The binder covers a patch of the target where a proline-rich loop lies beside the end of a helix carrying an arginine and a tyrosine. A strand edge and its following loop border one side, and a further loop with a tyrosine borders another. The patch offers greasy surface, one prominent positive charge and exposed backbone. The target is a HIT domain-containing protein from Methanomicrobiales, and the sequence shown may be one domain of it. No measured affinities support what follows: structures and outcomes alike are computed predictions.

Target sequence: MLLANDLAYARFDLYPVSPGHLLLIPFRHVASFFEATEAEQAALLSLVHDARRLLDERYAPDGYNIGVNIGAAAGQSVMHLHVHVIPRYVGDMEDPKGGVRGVIPGRRGY

The binder is a nanobody, numbered sequentially along the chain shown.

Starting binder sequence: QVQLQESGGGLVQAGGSLRLSCAASGSTSSIFAMGWYRQAPGKQREFVAISWDGGTHYAGSVKGRFTISRDNAKNTVYLQMNSLEPEDTAVYYCNVEVEFNEYWGQGTQVTVSA

Modelled complex:
């Protein structure tokens, strides 16, 4: 357990897309960000800031993507809420424009 | 578990070059990333370079002078260090990331004299 606060903790993704890919997870078993309490949502956001500081020191990334998959239609496969923090590095893909729009690969660009 | 064997450190004059190597053995099929960190006396360990299937990344202070490369058949990572400066003097550590774990080498001393 790399980082924690009162209501949430962080760990590395088992299948990272990049060095330092973290998952932020509430201690309480809840499937959706929209079912998390306001306190849990605040704890997750605070942990995003802590994750950024840790990752900046460890990897010096050039950027980040942050996201949540909610429901099977959005690709959620584990029914315990987790927030992805994905470090990005210049050159890690040919054309990164669009960022999180890439959840539908052919619709990433604009 | 992964064992790391580092080599290539030494003493060099400013402007010179060194090549560090780090060979991984053991459970190496799940290696995600291999990299280098360094620690100067009295300072915290700092990031130098990392290599994974998606690319390479460097600390700003070494970009353009150092090159990381990886031989996946040998599970070996290299650090080619050119245009060395006295500020590059440190113990250099190999790091390997495997699933939830990371492994560190014993470190190899690089000393750059003026």
């Amino acid at each position: 357990m790399l980082l924690a606060n009162d209501l949430a903790y962080a760990r590395f993704d088992l299948y990272p897309v990049s060095p330092g890919h973290l998952l932020l997870i509430p201690f309480r078993h809840v499937a959706s960000f929209f079912e998390a309490t306001e306190a849990e949502q605040a704890a997750l956001l605070s942990l995003v800031h802590d994750a950024r500081r840790l990752l900046d020191e460890r990897y010096a990334p050039d950027g980040y993507n942050i996201g949540v998959n909610i429901g099977a239609a959005a690709g959620q496969s584990v029914m315990h809420l987790h927030v992805h923090v994905i470090p990005r590095y210049v050159g890690d893909m040919e054309d990164p424009k669009g960022g999180v729009r890439g959840v539908i690969p052919g619709r990433r660009g604009y | 578990q992964v064992q790391l064997q580092e080599s290539g450190g030494g003493l060099v004059q400013a402007g010179g070059s060194l090549r560090l190597s780090c060979a991984a053995s053991g459970s190496t099929s799940s290696i995600f990333a291999m990299g280098w960190y360094r620690q100067a006396p009295g300072k915290q360990r700092e990031f130098v370079a990392i290599s994974w299937d998606g690319g390479t990344h460097y600390a700003g202070s070494v970009k353009g002078r150092f090159t990381i490369s990886r031989d996946n058949a040998k599970n070996t990572v290299y650090l080619q260090m050119n245009s060395l400066e006295p500020e590059d003097t440190a113990v250099y550590y190999c790091n390997v990331e495997v699933e939830f774990n990371e492994y560190w080498g014993q470190g190899t001393q690089v000393t750059v004299s003026a």

In the starting model, binder Phe32 (CDR1) rests against target Pro16, Ser18 and Pro19. In CDR2, Ile50 touches Pro19 and Tyr59, Trp52 touches Pro19 and Tyr89, and the His57 side chain hydrogen-bonds to the backbone of Tyr59 and Ala60. In CDR3, Glu97 and Glu102 both form salt bridges with target Arg58, while Glu99 and Phe100 lie against Leu14. Framework residues Tyr37 and Phe47 contact Arg58 and Tyr59, respectively.

Trial 1 combines p.Gly54Ala in CDR2 with p.Asn95Tyr and p.Glu99Leu in CDR3. Gly54 lightly contacts target Gly91 and Asp92, Asn95 lightly contacts Arg58, and Glu99 lies against Leu14. The triple variant's predicted affinity for the target decreases greatly, so the starting design remains the running best. The variant has no reliably modelled pose, so contacts cannot explain the drop or divide it among the replacements.

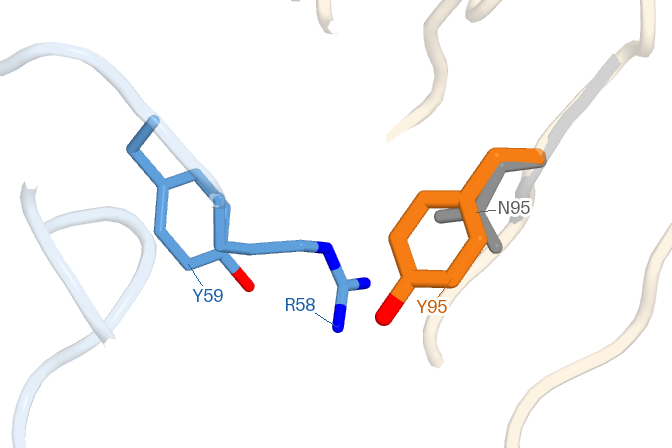
Close-up of p.Asn95Tyr laid onto the earlier design's pose, with the old side chain gray, the new one orange, and target Arg58 and Tyr59 blue. Each close-up shows one of several predicted models, with close polar atoms joined by dashes; only those that persist from model to model count as bonds in the text.

Trial 2 combines p.Asp53Gly and p.His57Phe in CDR2 with p.Glu102Ile in CDR3. Asp53 has no steady target contact, His57 bonds to the backbone of Tyr59 and Ala60 and touches Tyr89, and Glu102 pairs with Arg58. The variant's predicted binding underperforms the running best by a wide margin, and the starting design is kept. Its pose is unreliable. Phe cannot hydrogen-bond through its side chain, which may contribute, but the three replacements are not separated.

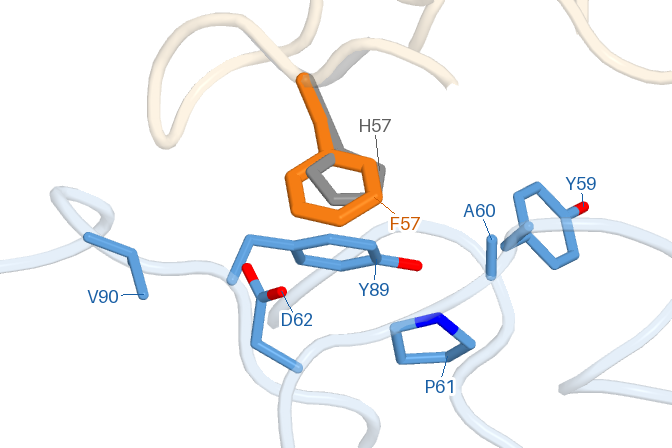
Close-up of p.His57Phe laid onto the earlier design's pose, with target Tyr59, Ala60, Pro61, Asp62, Tyr89 and Val90.

Trial 3 makes one replacement, p.Phe100Gln in CDR3. Phe100 rests against target Arg11 and Leu14. What happens to predicted binding with p.Phe100Gln is that it goes up, and this design becomes the running best. Gln100 hydrogen-bonds to the backbone of target Phe12 and still touches Leu14, while Glu99 loses its contact with Leu14. The likely gain is polarity: Gln can make a side-chain hydrogen bond that Phe cannot.

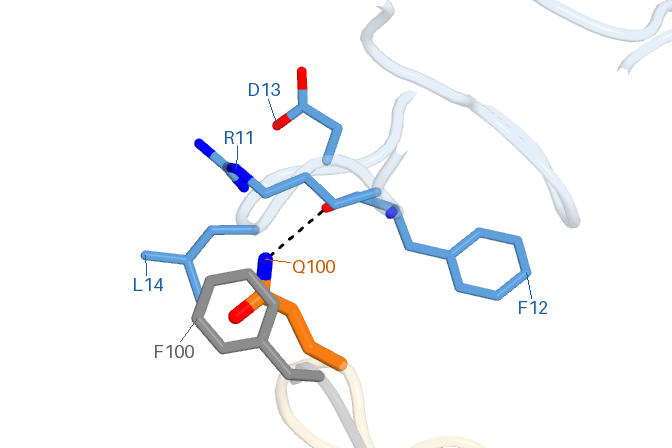
Close-up of p.Phe100Gln, with target Arg11, Phe12, Asp13 and Leu14.

Trial 4 tests p.Glu97Gln in CDR3. Glu97 forms a salt bridge with target Arg58 and both touches and hydrogen-bonds to Tyr59. The p.Glu97Gln variant's predicted affinity for the target is about maintained, and the running best stays as it was. Gln97 keeps the hydrogen bond to Tyr59 but, being neutral, loses the salt bridge. Glu99 regains Leu14, and Gln100 loses its bond to the Phe12 backbone. Perhaps Glu102, still paired with Arg58, compensates.

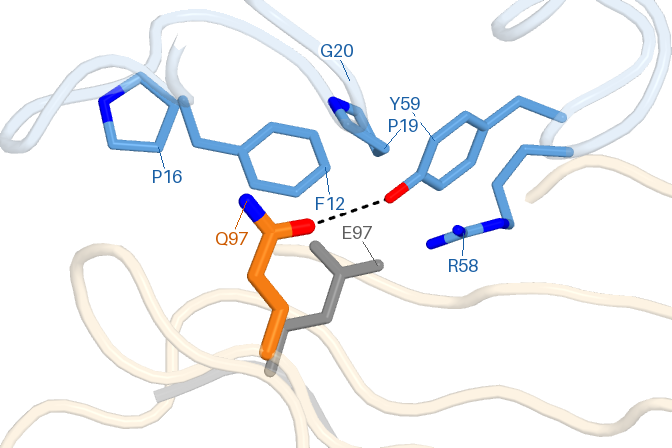
Close-up of p.Glu97Gln, with target Phe12, Pro16, Pro19, Gly20, Arg58 and Tyr59.

Trial 5 combines p.His57Phe, p.Gln100Phe and p.Glu102Leu. His57 holds the backbone of target Tyr59 and Ala60, Gln100 holds the backbone of Phe12, and Glu102 pairs with Arg58. The variant's predicted binding underperforms the running best by a wide margin, so the replacements are dropped. No trustworthy pose emerges. All three new side chains are nonpolar and cannot restore the lost polar contacts, a plausible but unseparated cause.

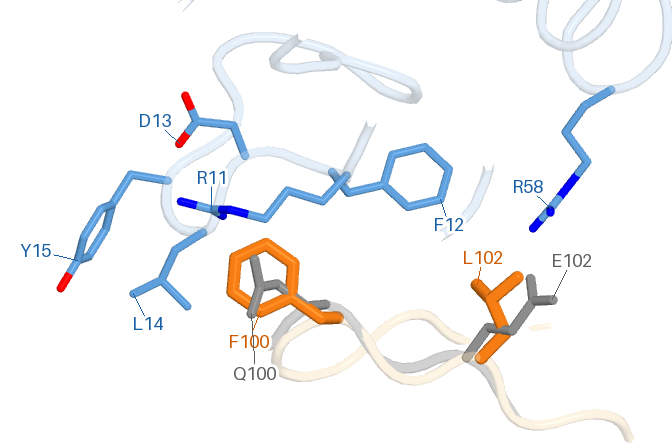
Close-up of p.Gln100Phe and p.Glu102Leu laid onto the earlier design's pose, with target Arg11, Phe12, Asp13, Leu14, Tyr15 and Arg58.

Trial 6 combines p.Phe32Tyr, p.His57Tyr and p.Asn95Asp. Phe32 lies on target Pro16, Ser18 and Pro19, His57 bonds to the Tyr59 and Ala60 backbone, and Asn95 lightly meets Arg58. What happens to predicted binding with this trio is that it goes down sharply, and the running best is unchanged. The model settles on no dependable pose, so the contacts leave the cause open.

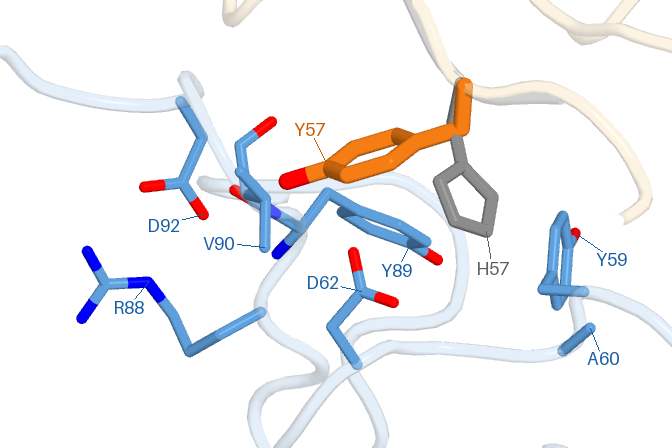
Close-up of p.His57Tyr laid onto the earlier design's pose, with target Tyr59, Ala60, Asp62, Arg88, Tyr89, Val90 and Asp92.

Trial 7 combines p.Phe32Tyr, p.His57Phe and p.Glu102Ala. The old residues contact, in turn, the Pro16–Pro19 loop, the backbone of Tyr59 and Ala60 together with Tyr89, and Arg58. The variant's predicted affinity for the target decreases greatly, and none of the three is carried forward. Again the pose is unreliable. Loss of the His57 hydrogen bonds could matter, but this trial does not isolate it.

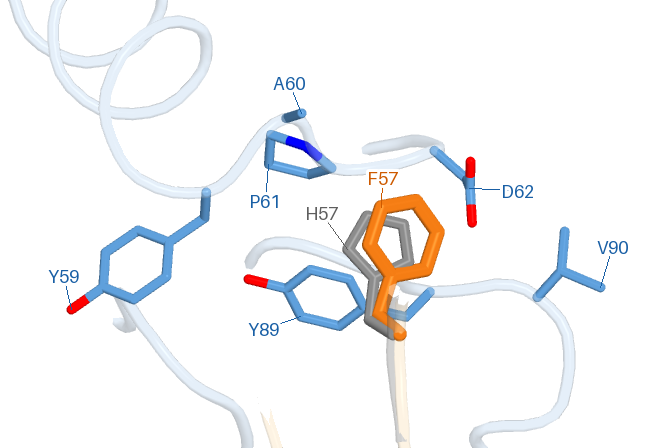
Close-up of p.His57Phe laid onto the earlier design's pose, with target Tyr59, Ala60, Pro61, Asp62, Tyr89 and Val90.

Trial 8 combines p.Phe32Tyr, p.Trp52Ser and p.His57Phe. Phe32 covers target Pro16, Ser18 and Pro19, Trp52 covers Pro19 and Tyr89, and His57 bonds to the Tyr59 and Ala60 backbone. The variant's predicted binding plainly underperforms the running best, which stays in place. The binder shifts to a different pose: Tyr32 meets Arg11 and Leu14 and bonds to Asp13, Ser52 touches Tyr9, and Phe57 touches Ala4, Tyr9 and Phe27. The original contacts are evidently not held, though no single replacement can be blamed.

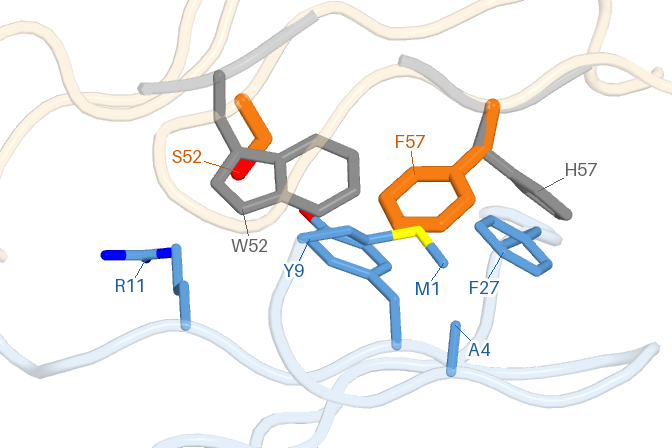
Close-up of p.His57Phe and p.Trp52Ser, with the old binder laid onto the new pose and target Met1, Ala4, Tyr9, Arg11 and Phe27.

Trial 9 isolates p.Glu102Ala in CDR3. Glu102 forms a salt bridge with target Arg58. What happens to predicted binding with p.Glu102Ala is that it stays about where it was, and the running best is retained. Ala102 has only slight contact with Arg58, and Tyr37 loses a hydrogen bond to that residue, while Glu99 regains Leu14. Ala carries no charge, but Glu97 can still pair with Arg58, which may soften the loss.

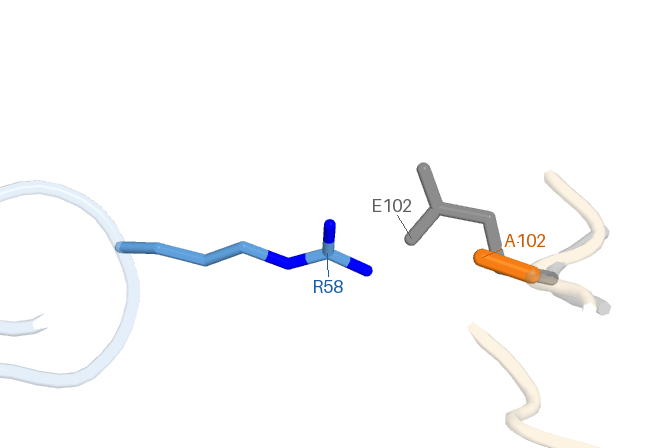
Close-up of p.Glu102Ala, with target Arg58.

Trial 10 isolates p.Phe32Leu in CDR1. Phe32 lies against target Pro16, Ser18 and Pro19. The p.Phe32Leu variant's predicted affinity for the target decreases greatly, and Phe32 is kept. The pose changes, and Leu32 now sits against Arg11 and Leu14. Leu is greasy but not aromatic, so the proline-rich loop probably needs the flat ring as well as the greasiness.

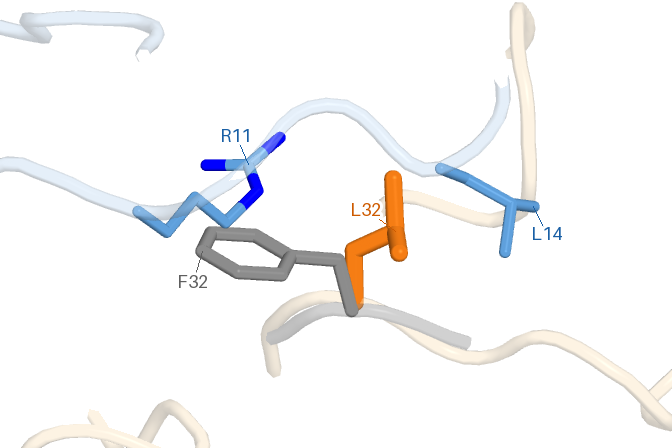
Close-up of p.Phe32Leu, with the old binder laid onto the new pose and target Arg11 and Leu14.

Trial 11 combines p.Trp52Ile, p.Gln100Leu and p.Glu102Tyr. Trp52 touches target Pro19 and Tyr89, Gln100 bonds to the Phe12 backbone and touches Leu14, and Glu102 pairs with Arg58. The variant's predicted binding roughly parallels the running best, which is not replaced. The pose is different: Ile52 meets Met1 and Tyr9, Leu100 meets Arg11, Leu14, Tyr15 and Leu23, and Tyr102 meets His29, Val78, His80 and His82, with a hydrogen bond to His80. New greasy contacts may offset the lost polar ones.

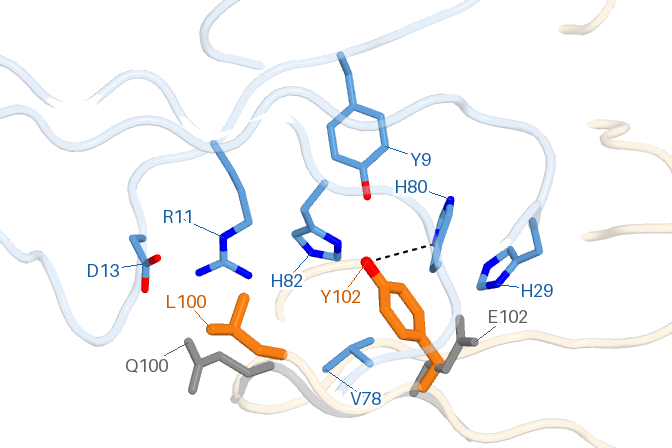
Close-up of p.Gln100Leu and p.Glu102Tyr, with the old binder laid onto the new pose and target Tyr9, Arg11, Asp13, His29, Val78, His80 and His82.

Trial 12 isolates p.Phe32Asn. Phe32 again begins against target Pro16, Ser18 and Pro19. What happens to predicted binding with p.Phe32Asn is that it goes down sharply, leaving the running best intact. Asn32 reaches only Pro16, although Glu99 regains Leu14. A small polar side chain likely covers this greasy loop too poorly.

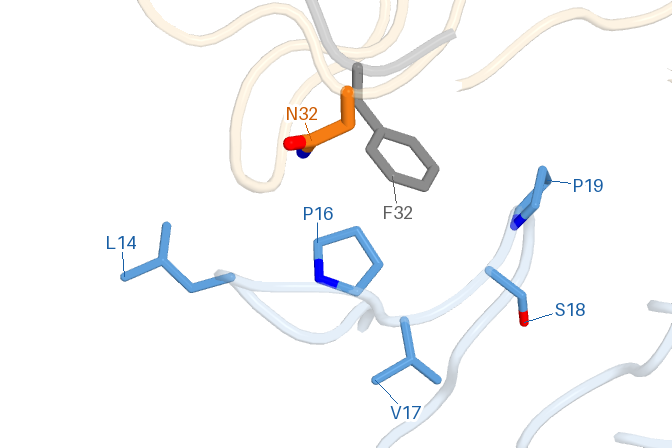
Close-up of p.Phe32Asn, with target Leu14, Pro16, Val17, Ser18 and Pro19.

Trial 13 combines p.Ile50Leu, p.Asn95Tyr and p.Glu97Asp. Ile50 touches target Pro19 and Tyr59, Asn95 lightly contacts Arg58, and Glu97 contacts both Arg58 and Tyr59. The variant's predicted affinity for the target decreases greatly, and the running best carries on. Asp keeps the negative charge on a shorter side chain, but without a dependable pose the contacts do not explain the loss.

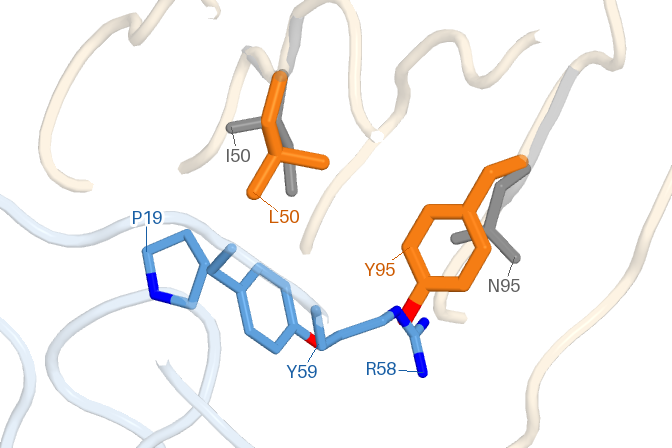
Close-up of p.Ile50Leu and p.Asn95Tyr laid onto the earlier design's pose, with target Pro19, Arg58 and Tyr59.

Trial 14 combines p.Glu99Gly, p.Asn101Asp and p.Glu102Asp, all in CDR3. In the running best, Glu99 and Asn101 have no steady target contact, while Glu102 pairs with Arg58. The variant's predicted binding outperforms the running best, and all three replacements are carried forward. Asp102 keeps the salt bridge, Gly99 lightly meets Asp13 and Leu14, Asp101 still has no steady contact, and Phe47 gains contact with Arg58. Retained charge at 102 fits the result, but the gain cannot be assigned to any one replacement.

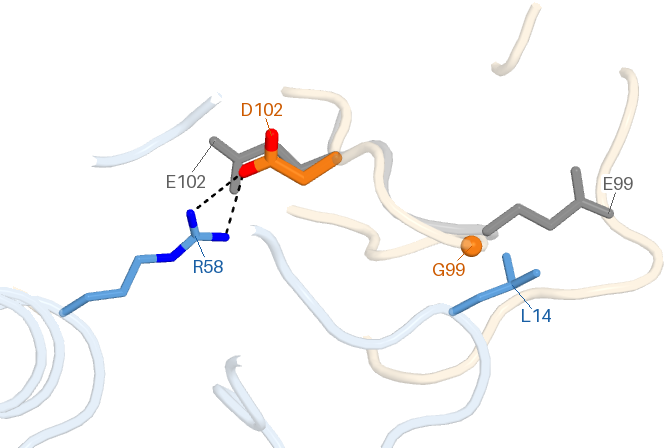
Close-up of p.Glu102Asp and p.Glu99Gly, with target Leu14 and Arg58.

Trial 15 combines p.Phe32Thr, p.Ile50Glu and p.Gln100Met. Phe32 covers the Pro16–Pro19 loop, Ile50 touches target Pro19 and Tyr59, and Gln100 bonds to the Phe12 backbone. What happens to predicted binding with this trio is that it goes down sharply, and the trial 14 design remains the running best. No pose can be relied on. Thr lacks an aromatic ring and Glu puts a charge where a greasy residue sat; either may contribute.

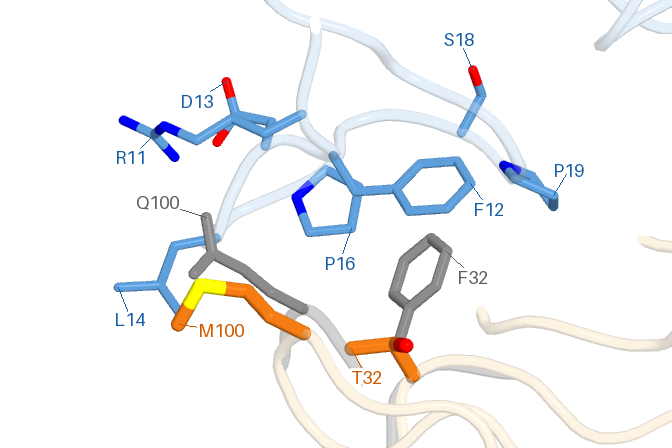
Close-up of p.Gln100Met and p.Phe32Thr laid onto the earlier design's pose, with target Arg11, Phe12, Asp13, Leu14, Pro16, Ser18 and Pro19.

Trial 16 combines p.Gly54Ser, p.Gly99Ile and p.Asp102Gln. Gly54 lightly meets target Gly91 and Asp92, Gly99 lightly meets Asp13 and Leu14, and Asp102 pairs with Arg58. The variant's predicted affinity for the target decreases greatly, so these replacements are discarded. Ser54 keeps slight contact with Asp92, Ile99 gains Leu14 and Pro16, and Gln102 has a hydrogen bond instead of a salt bridge. Tyr37 and Phe47 lose their contacts with the Arg58 side chain. Weaker engagement of Arg58 may contribute, though trial 9 suggests that losing the charge at 102 is not enough by itself.

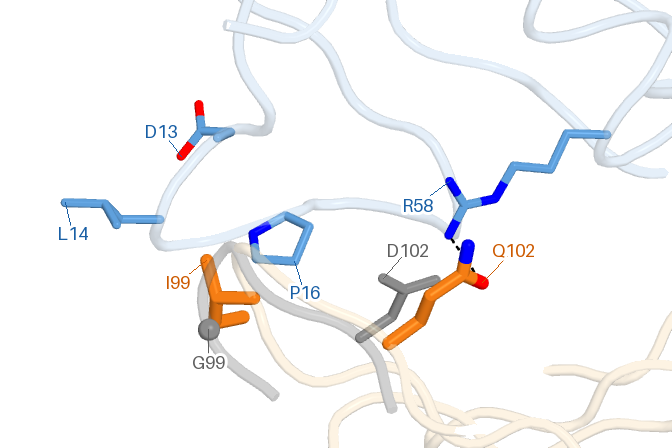
Close-up of p.Gly99Ile and p.Asp102Gln, with target Asp13, Leu14, Pro16 and Arg58.

Trial 17 combines p.Ile50Trp, p.His57Glu and p.Gly99Thr. Ile50 touches target Pro19 and Tyr59, His57 bonds to the Tyr59 and Ala60 backbone and touches Ala60 and Tyr89, and Gly99 lightly meets Asp13 and Leu14. The variant's predicted binding underperforms the running best by a wide margin, and the running best stands. The pose is unreliable. Trp is much bulkier than Ile and may fit poorly, but the contacts cannot confirm it.

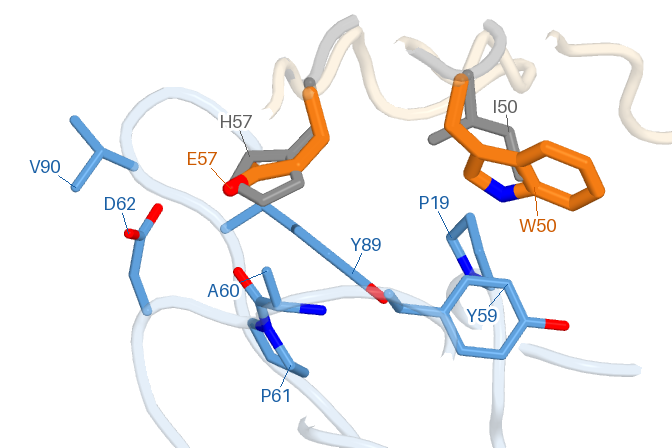
Close-up of p.His57Glu and p.Ile50Trp laid onto the earlier design's pose, with target Pro19, Tyr59, Ala60, Pro61, Asp62, Tyr89 and Val90.

Trial 18 combines p.Phe32Arg, p.Ile50Val and p.His57Lys. The old residues contact, in turn, the Pro16–Pro19 loop, target Pro19 with Tyr59, and the Tyr59 and Ala60 backbone with Tyr89. What happens to predicted binding with this trio is that it goes down sharply, and the running best is again unchanged. No dependable pose is available. Arg places a charge where an aromatic ring met a greasy loop, a likely but unisolated contributor.

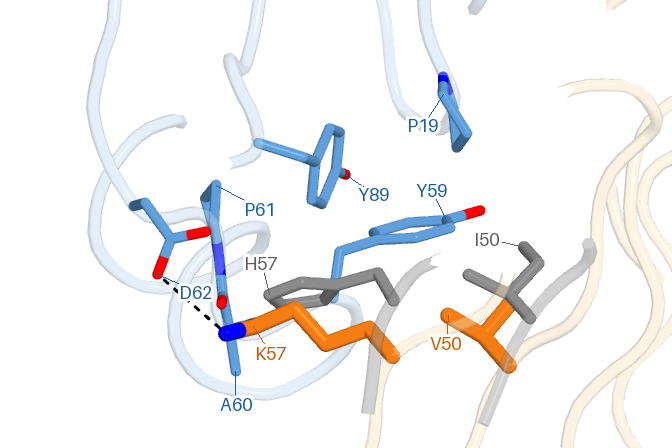
Close-up of p.His57Lys and p.Ile50Val, with target Pro19, Tyr59, Ala60, Pro61, Asp62 and Tyr89.

The overall best is the trial 14 design, which carries p.Phe100Gln, p.Glu99Gly, p.Asn101Asp and p.Glu102Asp. It is predicted to bind far better than the starting design, with moderate confidence in its modelled interface.

Final binder sequence: QVQLQESGGGLVQAGGSLRLSCAASGSTSSIFAMGWYRQAPGKQREFVAISWDGGTHYAGSVKGRFTISRDNAKNTVYLQMNSLEPEDTAVYYCNVEVGQDDYWGQGTQVTVSA

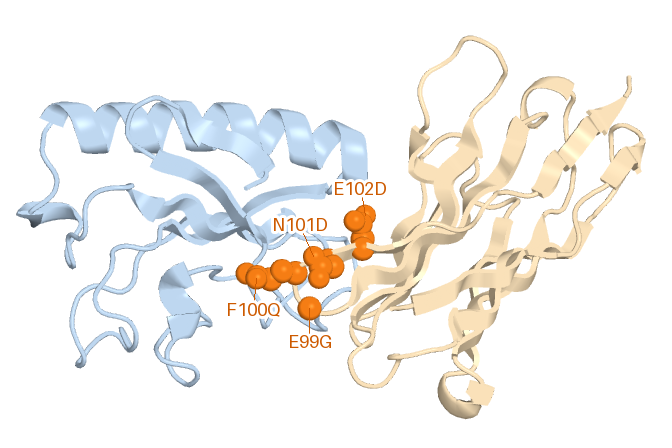
The whole final complex, with the target pale blue, the binder pale orange, and the side chains that differ from the start shown as orange spheres.

The predictions favor a binder that sets an aromatic side chain on the target's Pro16–Pro19 loop. Phe32 does this, and the single replacements with Leu and Asn both cost a great deal; Tyr, Thr and Arg appear only in combinations that also fall. Nearby, a medium-sized greasy residue at 50, Ile, and a hydrogen-bonding His at 57 look worth keeping. Every trial that changes either one declines, but always alongside other replacements, so the evidence is suggestive. Trp52 is less certain, since both of its replacements come in combinations that shift the pose.

Target Arg58 calls for negative charge, from Glu97 and from an acid at 102. Neutralizing either one alone is tolerated; removing both is untested. At 100, polar Gln is favored over Phe in a direct comparison, in keeping with its bond to the Phe12 backbone. At 99, Gly belongs to an improved combination, while Leu, Ile and Thr appear only in failing ones, so a small residue is a reasonable but unproven choice. What to avoid most clearly is giving up the aromatic ring at 32; replacing His57 or Ile50 also looks risky.